Side-chain swaps in a nanobody designed against Prp

Target, the ribosomal processing cysteine protease Prp from Anaerococcus: MIDVTLLIKKEKRLGFAIKGHANFDQHGYDIVCAAVSILSYTAVNTLDYYEIDFDFFDDENEMKVSLKNSNEKSEIILNNFEIGIKTLLTNYNEYVNLNYREV

Starting nanobody: QVQLVESGGGLVQAGGSLRLSCAASGFTGRIRSMYWYRQAPGKEREWVAAIDVRSGTTRYADSVKGRFTISRDNAKNTVYLQMNSLKPEDTAVYYCNVYALSRLRLLPAYWGQGTQVTVSA

The site combines a helical stretch of the target, including Y41, V44, N45 and D48, with a loop and strand running through D53, F54, D55, F56, F57 and D58. It offers aromatic surfaces among acidic side chains. Both chains are numbered sequentially, with no antibody numbering scheme, and every swap is in the binder. All structures and binding effects here are a model's estimates, and none is measured. Each mutant is built from and compared with the working design, the best so far, which at first is the starting nanobody.

What happens with D52F in CDR2 and L101F in CDR3?

Prediction: The mutant ranks worse and has no reliable pose. In the working design, binder D52 hydrogen bonds to the backbone of target F56, while binder L101 rests on target D48 and bonds through its backbone to target N45. Either new ring could disturb this fit.

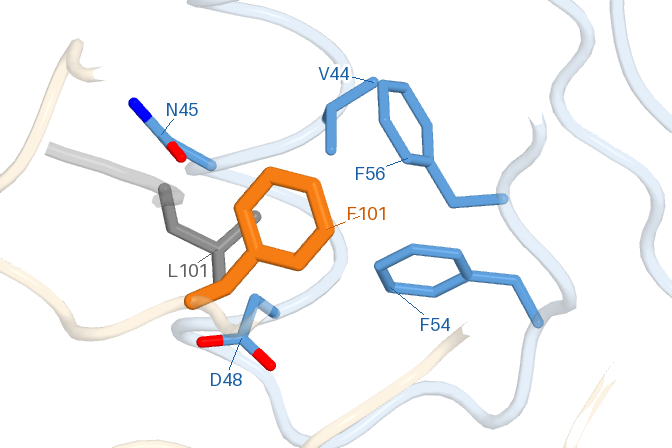
L101F near target V44, N45, D48, F54 and F56, with the old side chain gray, the new one orange and target residues blue. Each close-up shows one of several predicted models, with close polar atoms joined by dashes; the discussion ignores those that don't recur across predictions.

How does A50R in CDR2 fare together with L101V?

Prediction: The pair is expected to weaken binding, and the pose becomes uncertain. Little A50 sits against target F57, where arginine may be too long. Valine also shortens the side chain lying on target D48, so neither swap can be singled out.

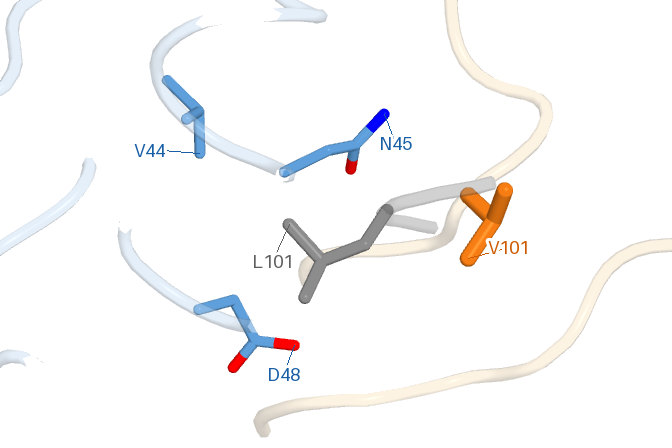
L101V beside target V44, N45 and D48.

What does D52F do alone?

Prediction: It ranks worse, with no dependable pose. Binder D52 lies close to the like charge of target D55, but it also touches target F57 and bonds to the F56 backbone. In this setting, losing that bond or adding bulk may outweigh relief from repulsion.

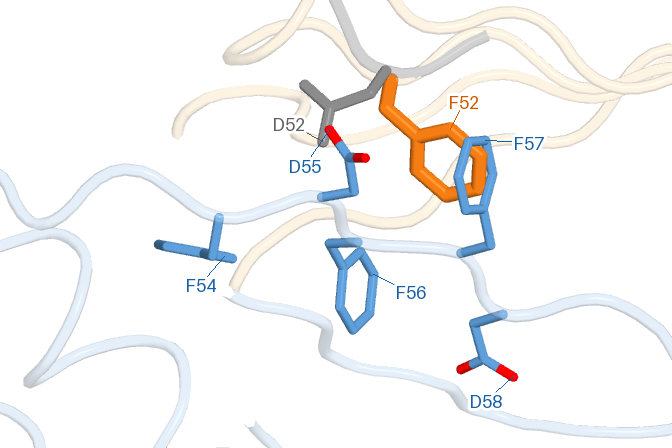
D52F overlaid on the earlier design's pose, with target F54 through D58.

What follows from R54Y in CDR2 with R105I and P108L in CDR3?

Prediction: Modelled binding weakens, and the binder cannot be placed with confidence. Binder R54 and R105 form salt bridges with target D48 and D58 respectively, and R105 also hydrogen bonds to target H21 and Y41. Losing these charges is a plausible cause, as P108 has no steady contact to lose.

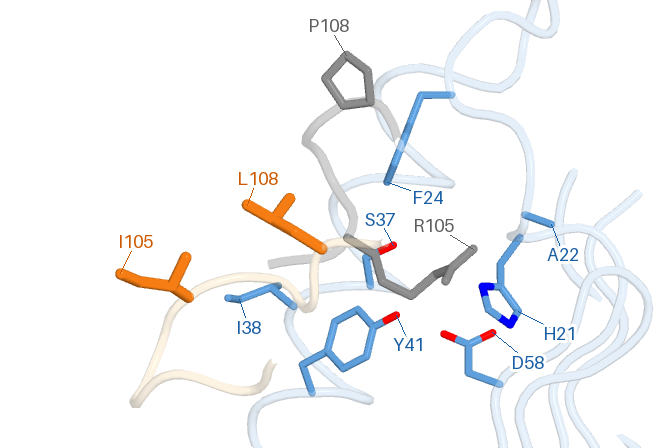
R105I and P108L overlaid on the earlier design's pose, with target H21, F24, I38, Y41 and D58.

How does R54M with the CDR3 swap Y99L compare?

Prediction: It ranks about the same, so the working design stays. Methionine gives up the salt bridge to target D48, while leucine keeps the tyrosine's packing on target Y41 and F56 and adds D58. Binder L101 gains target F56, but binder R105 stops packing on target Y41 and D58. The gains may simply offset the losses.

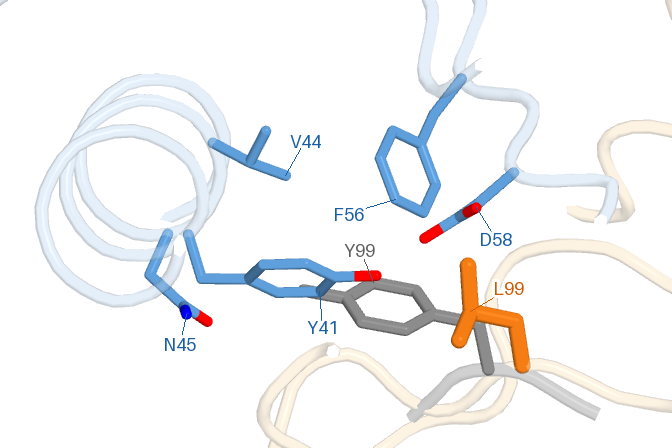
Y99L among target Y41, V44, N45, F56 and D58.

What about Y35V in CDR1 with R105P?

Prediction: This mutant ranks worse and finds no convincing pose. Both original residues hold target D58, Y35 by a hydrogen bond to its backbone and R105 by a salt bridge. Neither new side chain can do those jobs, and proline may also bend CDR3.

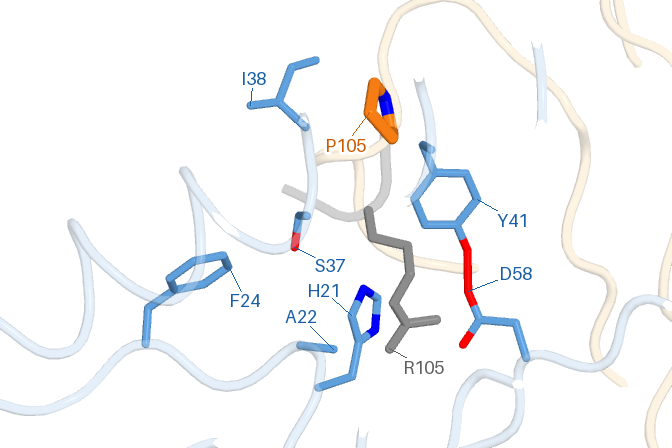
R105P near target H21, F24, I38, Y41 and D58.

What is the effect of D52G and S55P in CDR2 plus R105Y?

Prediction: Weaker binding is predicted, with the pose unresolved. The swaps remove the side chains that engage the target's F56 backbone, D55 and D58 respectively. Glycine and proline could also reshape CDR2, so several causes are possible.

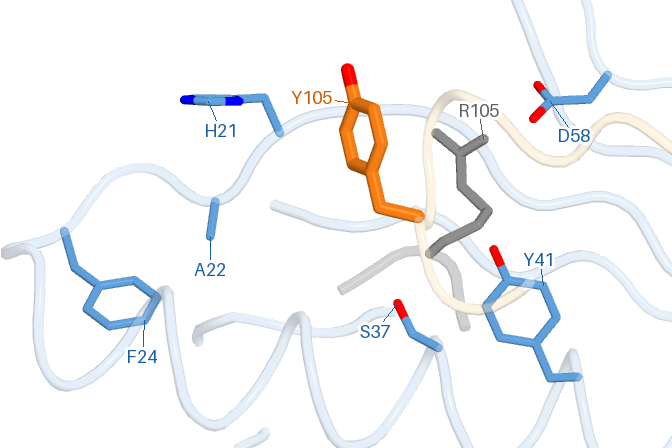
R105Y near target H21, F24, Y41 and D58.

Where do Y35G and S55V leave the design?

Prediction: It ranks worse, and its placement is unreliable. Glycine deletes the ring lying on target D58, and valine lacks the hydroxyl that bonds to target D55. Polar contacts along this strand probably help position the binder.

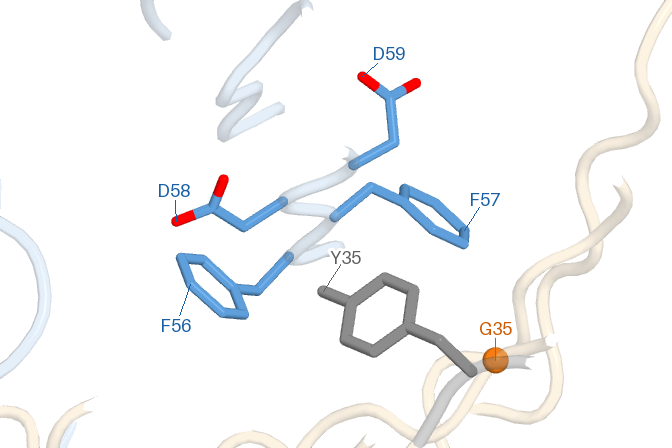
Y35G beside target F56, F57, D58 and D59.

How do D52Y, R54K and Y99R perform together?

Prediction: They are predicted to weaken binding, and no clear pose emerges. Lysine keeps the charge that pairs with target D48, but arginine replaces a ring packed on target Y41 and F56. Tyrosine at 52 may share phenylalanine's difficulty there, though this mutant cannot separate the swaps.

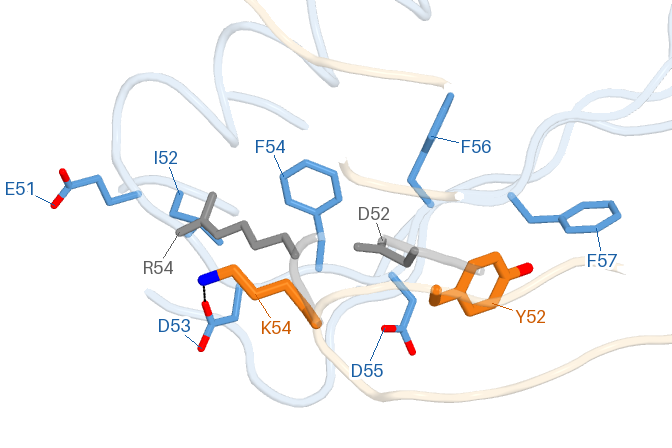
D52Y and R54K beside target E51 through F57.

What comes of S33T in CDR1 with L107F and P108G in CDR3?

Prediction: The mutant ranks worse, without a trustworthy pose. Binder S33 only grazes target F56, and the other two make no steady contact, so the contacts do not explain the result. A change in loop shape is possible.

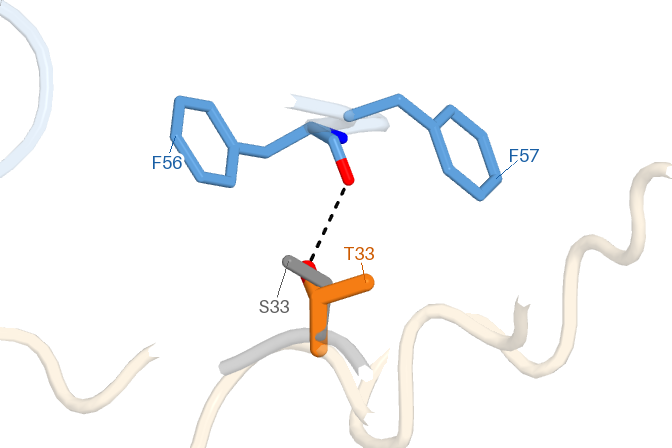
S33T next to target F56 and F57.

What does Y99R do alone?

Prediction: It ranks far better and becomes the working design. Arginine leaves the tyrosine's contacts with target Y41 and F56 to lie on target D58 and hydrogen bond to its backbone. Binder L101 gains packing on target V44 and F56, and framework R45 gains a salt bridge to target E60, while framework W47 loses target D59.

A positive side chain plausibly suits this acidic patch. The result also suggests that D52Y, R54K or both hold back the previous mutant.

Correction marker

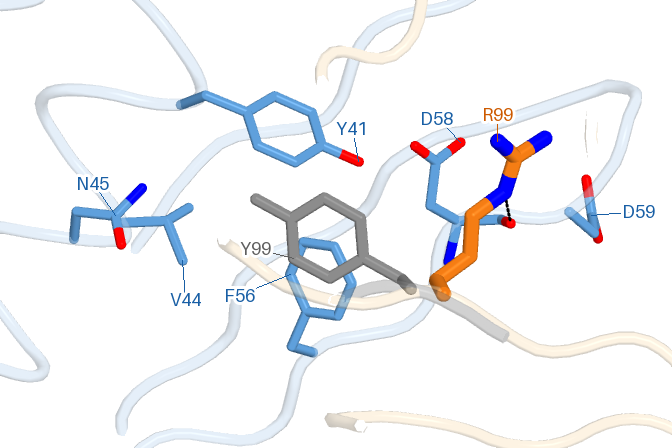
Y99R among target Y41, V44, N45, F56, D58 and D59.

How does S33T fare by itself on this working design?

Prediction: It ranks worse. Serine only brushes target F56, F57 and D58, whereas threonine hydrogen bonds to the F56 backbone and packs on F57. These apparent gains do not explain the decline.

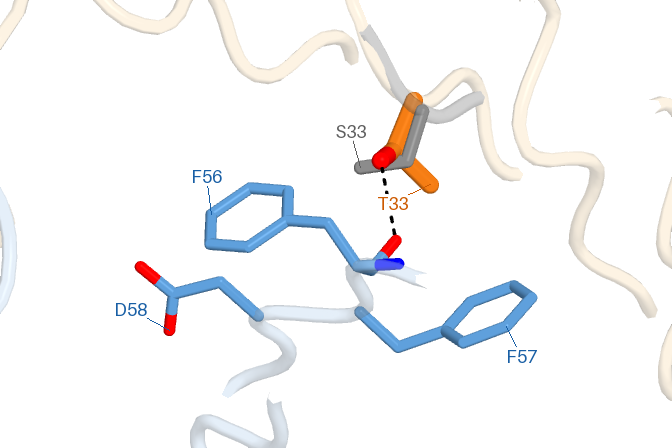
S33T beside target F56, F57 and D58.

What happens with A50P and T57N in CDR2 and L104N in CDR3?

Prediction: Expected binding is far weaker, and the pose is in doubt. Binder A50 and T57 both touch target F57, T57 also bonds to target D55, and binder L104 lies on target I38 and Y41. Proline may distort the binder's strand, and the asparagines offer less nonpolar surface.

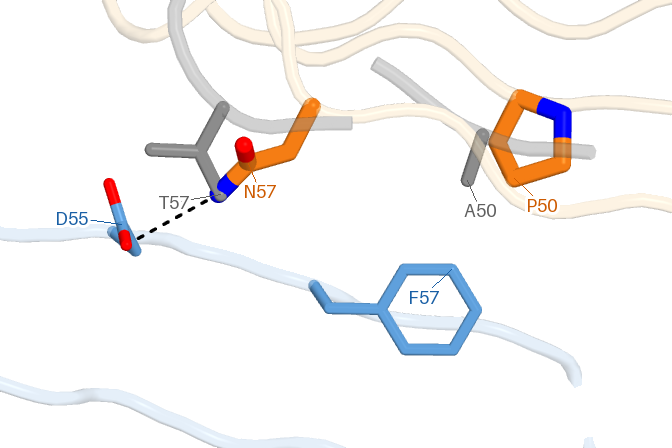
T57N and A50P near target D55 and F57.

What does L101F do when paired with L104G?

Prediction: The pair ranks better, and both swaps enter the working design. The pose shifts. F101 keeps the leucine's packing on target V44, D48 and F56 and also reaches F54, a good setting for an aromatic ring. Position 104 leaves target I38 and Y41 and bonds through its backbone to target D48.

Binder R54 switches its salt bridge from target D48 to D53, framework W47 regains target D59, and framework R45 loses target E60. Glycine's flexibility may let the loop settle around the ring, but neither swap is tested alone.

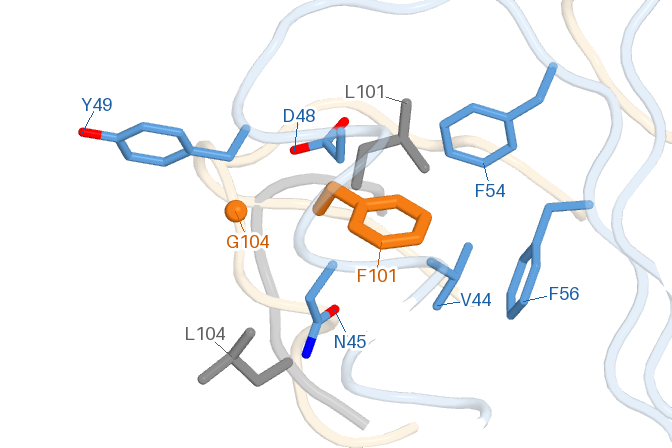
L101F and L104G, with the earlier binder overlaid on the mutant's pose, near target V44, N45, D48, F54 and F56.

What results from A50P, F101L and G104Q?

Prediction: The mutant ranks far worse and has no settled pose. It removes the ring against target F54 and F56 and adds a side chain where the binder's backbone approaches target D48. Proline again replaces the alanine on target F57, so the CDR3 swaps may not be solely responsible.

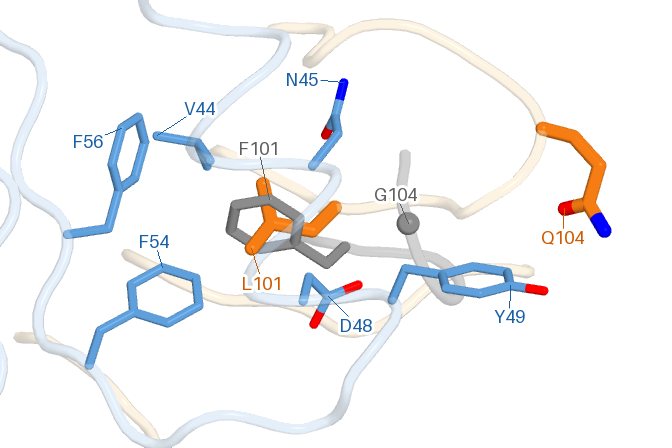
F101L and G104Q near target V44, N45, D48, F54 and F56.

How does R32L in CDR1 fare with F101Y and G104A?

Prediction: Binding is computed to be far weaker, with no credible pose. Binder R32 packs on target F54 and F56 and hydrogen bonds to the F54 backbone, a bond leucine's side chain cannot make. Tyrosine brings a hydroxyl to a largely nonpolar patch, and alanine may restrict the loop beside target D48.

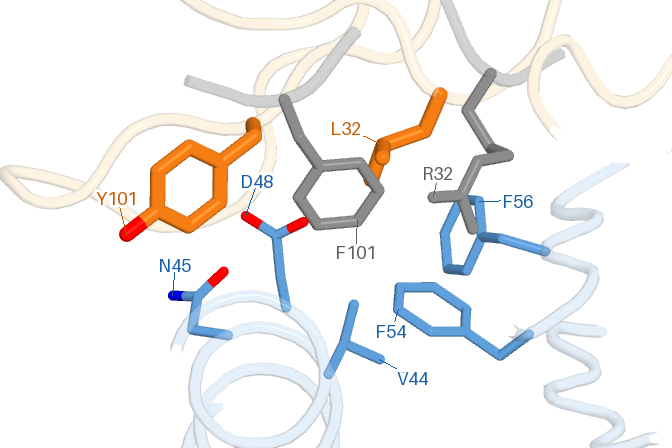
F101Y and R32L near target V44, N45, D48, F54 and F56.

What about D52N, F101Y and the CDR3 swap L106F?

Prediction: Together they rank far worse, and the binder's position is uncertain. Asparagine removes the like charge near target D55, which ought to be a mild change. Binder L106 now packs on target Y41 and F56, so enlarging both it and F101 may crowd F56. F101Y appears in this mutant and the previous one, but never alone.

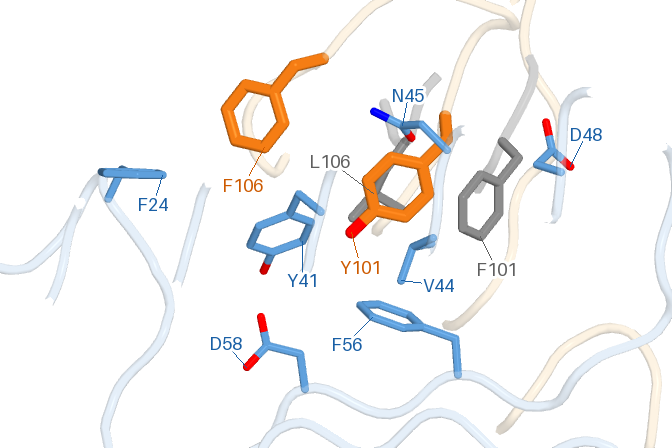
F101Y and L106F among target Y41, V44, N45, D48, F56 and D58.

What is the effect of R99H alone?

Prediction: It is predicted to weaken binding greatly. In the current pose, R99 packs on target F56 and forms a salt bridge with target D58. Histidine touches both but, being shorter and mostly neutral, loses the bridge. Binder R32 and L106 also lose target F56, and binder T57 loses its bond to target D55. A new bond from binder R30 to the target D48 backbone evidently does not compensate.

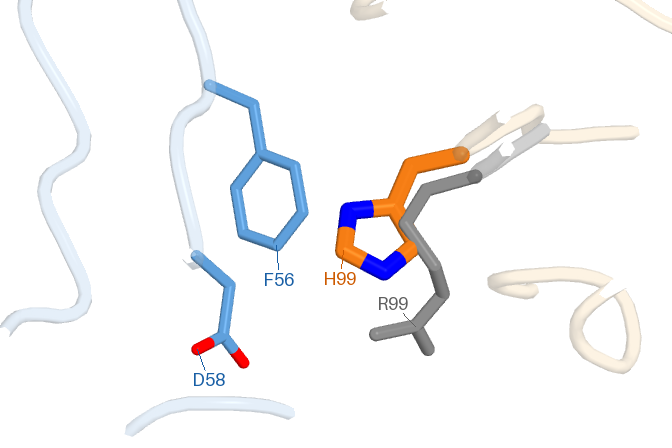
R99H beside target F56 and D58.

How do S33T, D52F and R99H perform together?

Prediction: The mutant ranks better, and all three swaps are carried forward. T33 hydrogen bonds to the backbone of target F56, as D52 did before. F52 removes the like charge near target D55 and packs on D55, F56 and F57, while H99 trades the salt bridge for packing on target D58. Binder Y35 and W47 gain target F57, though Y35 stops packing on target D58 and D59.

Each swap ranks worse alone, on the same or an earlier working design. Threonine may take over the backbone bond and so free position 52 for a ring, but no mutant isolates that pairing or the histidine's part.

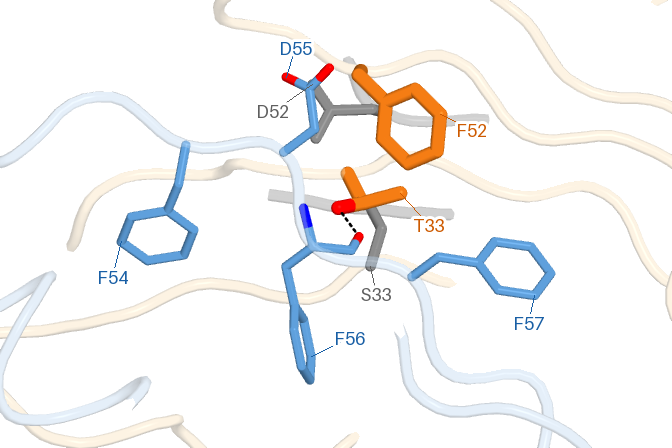
D52F and S33T beside target F54, D55, F56 and F57.

The best design overall carries S33T, D52F, Y99H, L101F and L104G. It ranks far better than the start, and its predicted interface is confident.

Final nanobody: QVQLVESGGGLVQAGGSLRLSCAASGFTGRIRTMYWYRQAPGKEREWVAAIFVRSGTTRYADSVKGRFTISRDNAKNTVYLQMNSLKPEDTAVYYCNVHAFSRGRLLPAYWGQGTQVTVSA

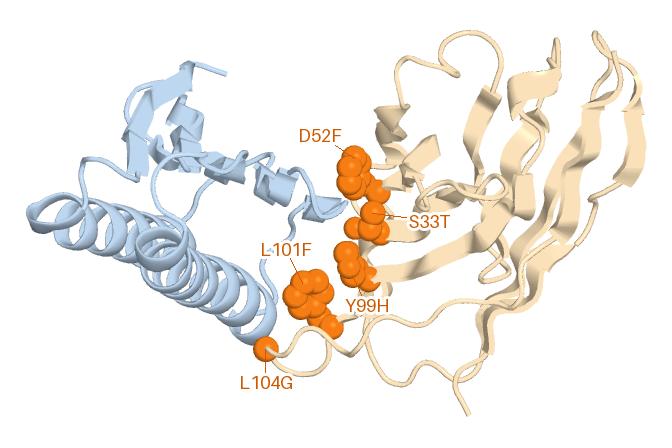
The whole final complex, with the target pale blue, the binder pale orange and side chains that differ from the start as orange spheres.

The predictions favor a binder that covers the target's F54, F56 and F57 with nonpolar surface. Binder F101 lies on target V44, F54 and F56, and L106 on target Y41 and F56. Binder F52, Y35, W47 and a small A50 gather around target F57. Glycine at 104 accompanies F101, with its backbone bonded to target D48.

They also favor hydrogen bonds to the target's strand, from binder T33 to the F56 backbone, Y35 to the D58 backbone and S55 to D55. Arginines suit the acidic rim, where binder R30 and R32 pair with target D48, R54 with target D53 and R59 with target E62. Position 99 faces target D58 and favors arginine as a single swap, with histidine ranking well only alongside T33 and F52.

The predictions argue against a ring at 52 without a replacement bond to the target F56 backbone, and against removing several polar anchors at once. Proline or arginine at 50, tyrosine at 101 and swaps away from G104 also look unfavorable, though each is seen only in combination. Above all, they favor judging a swap together with its neighbors.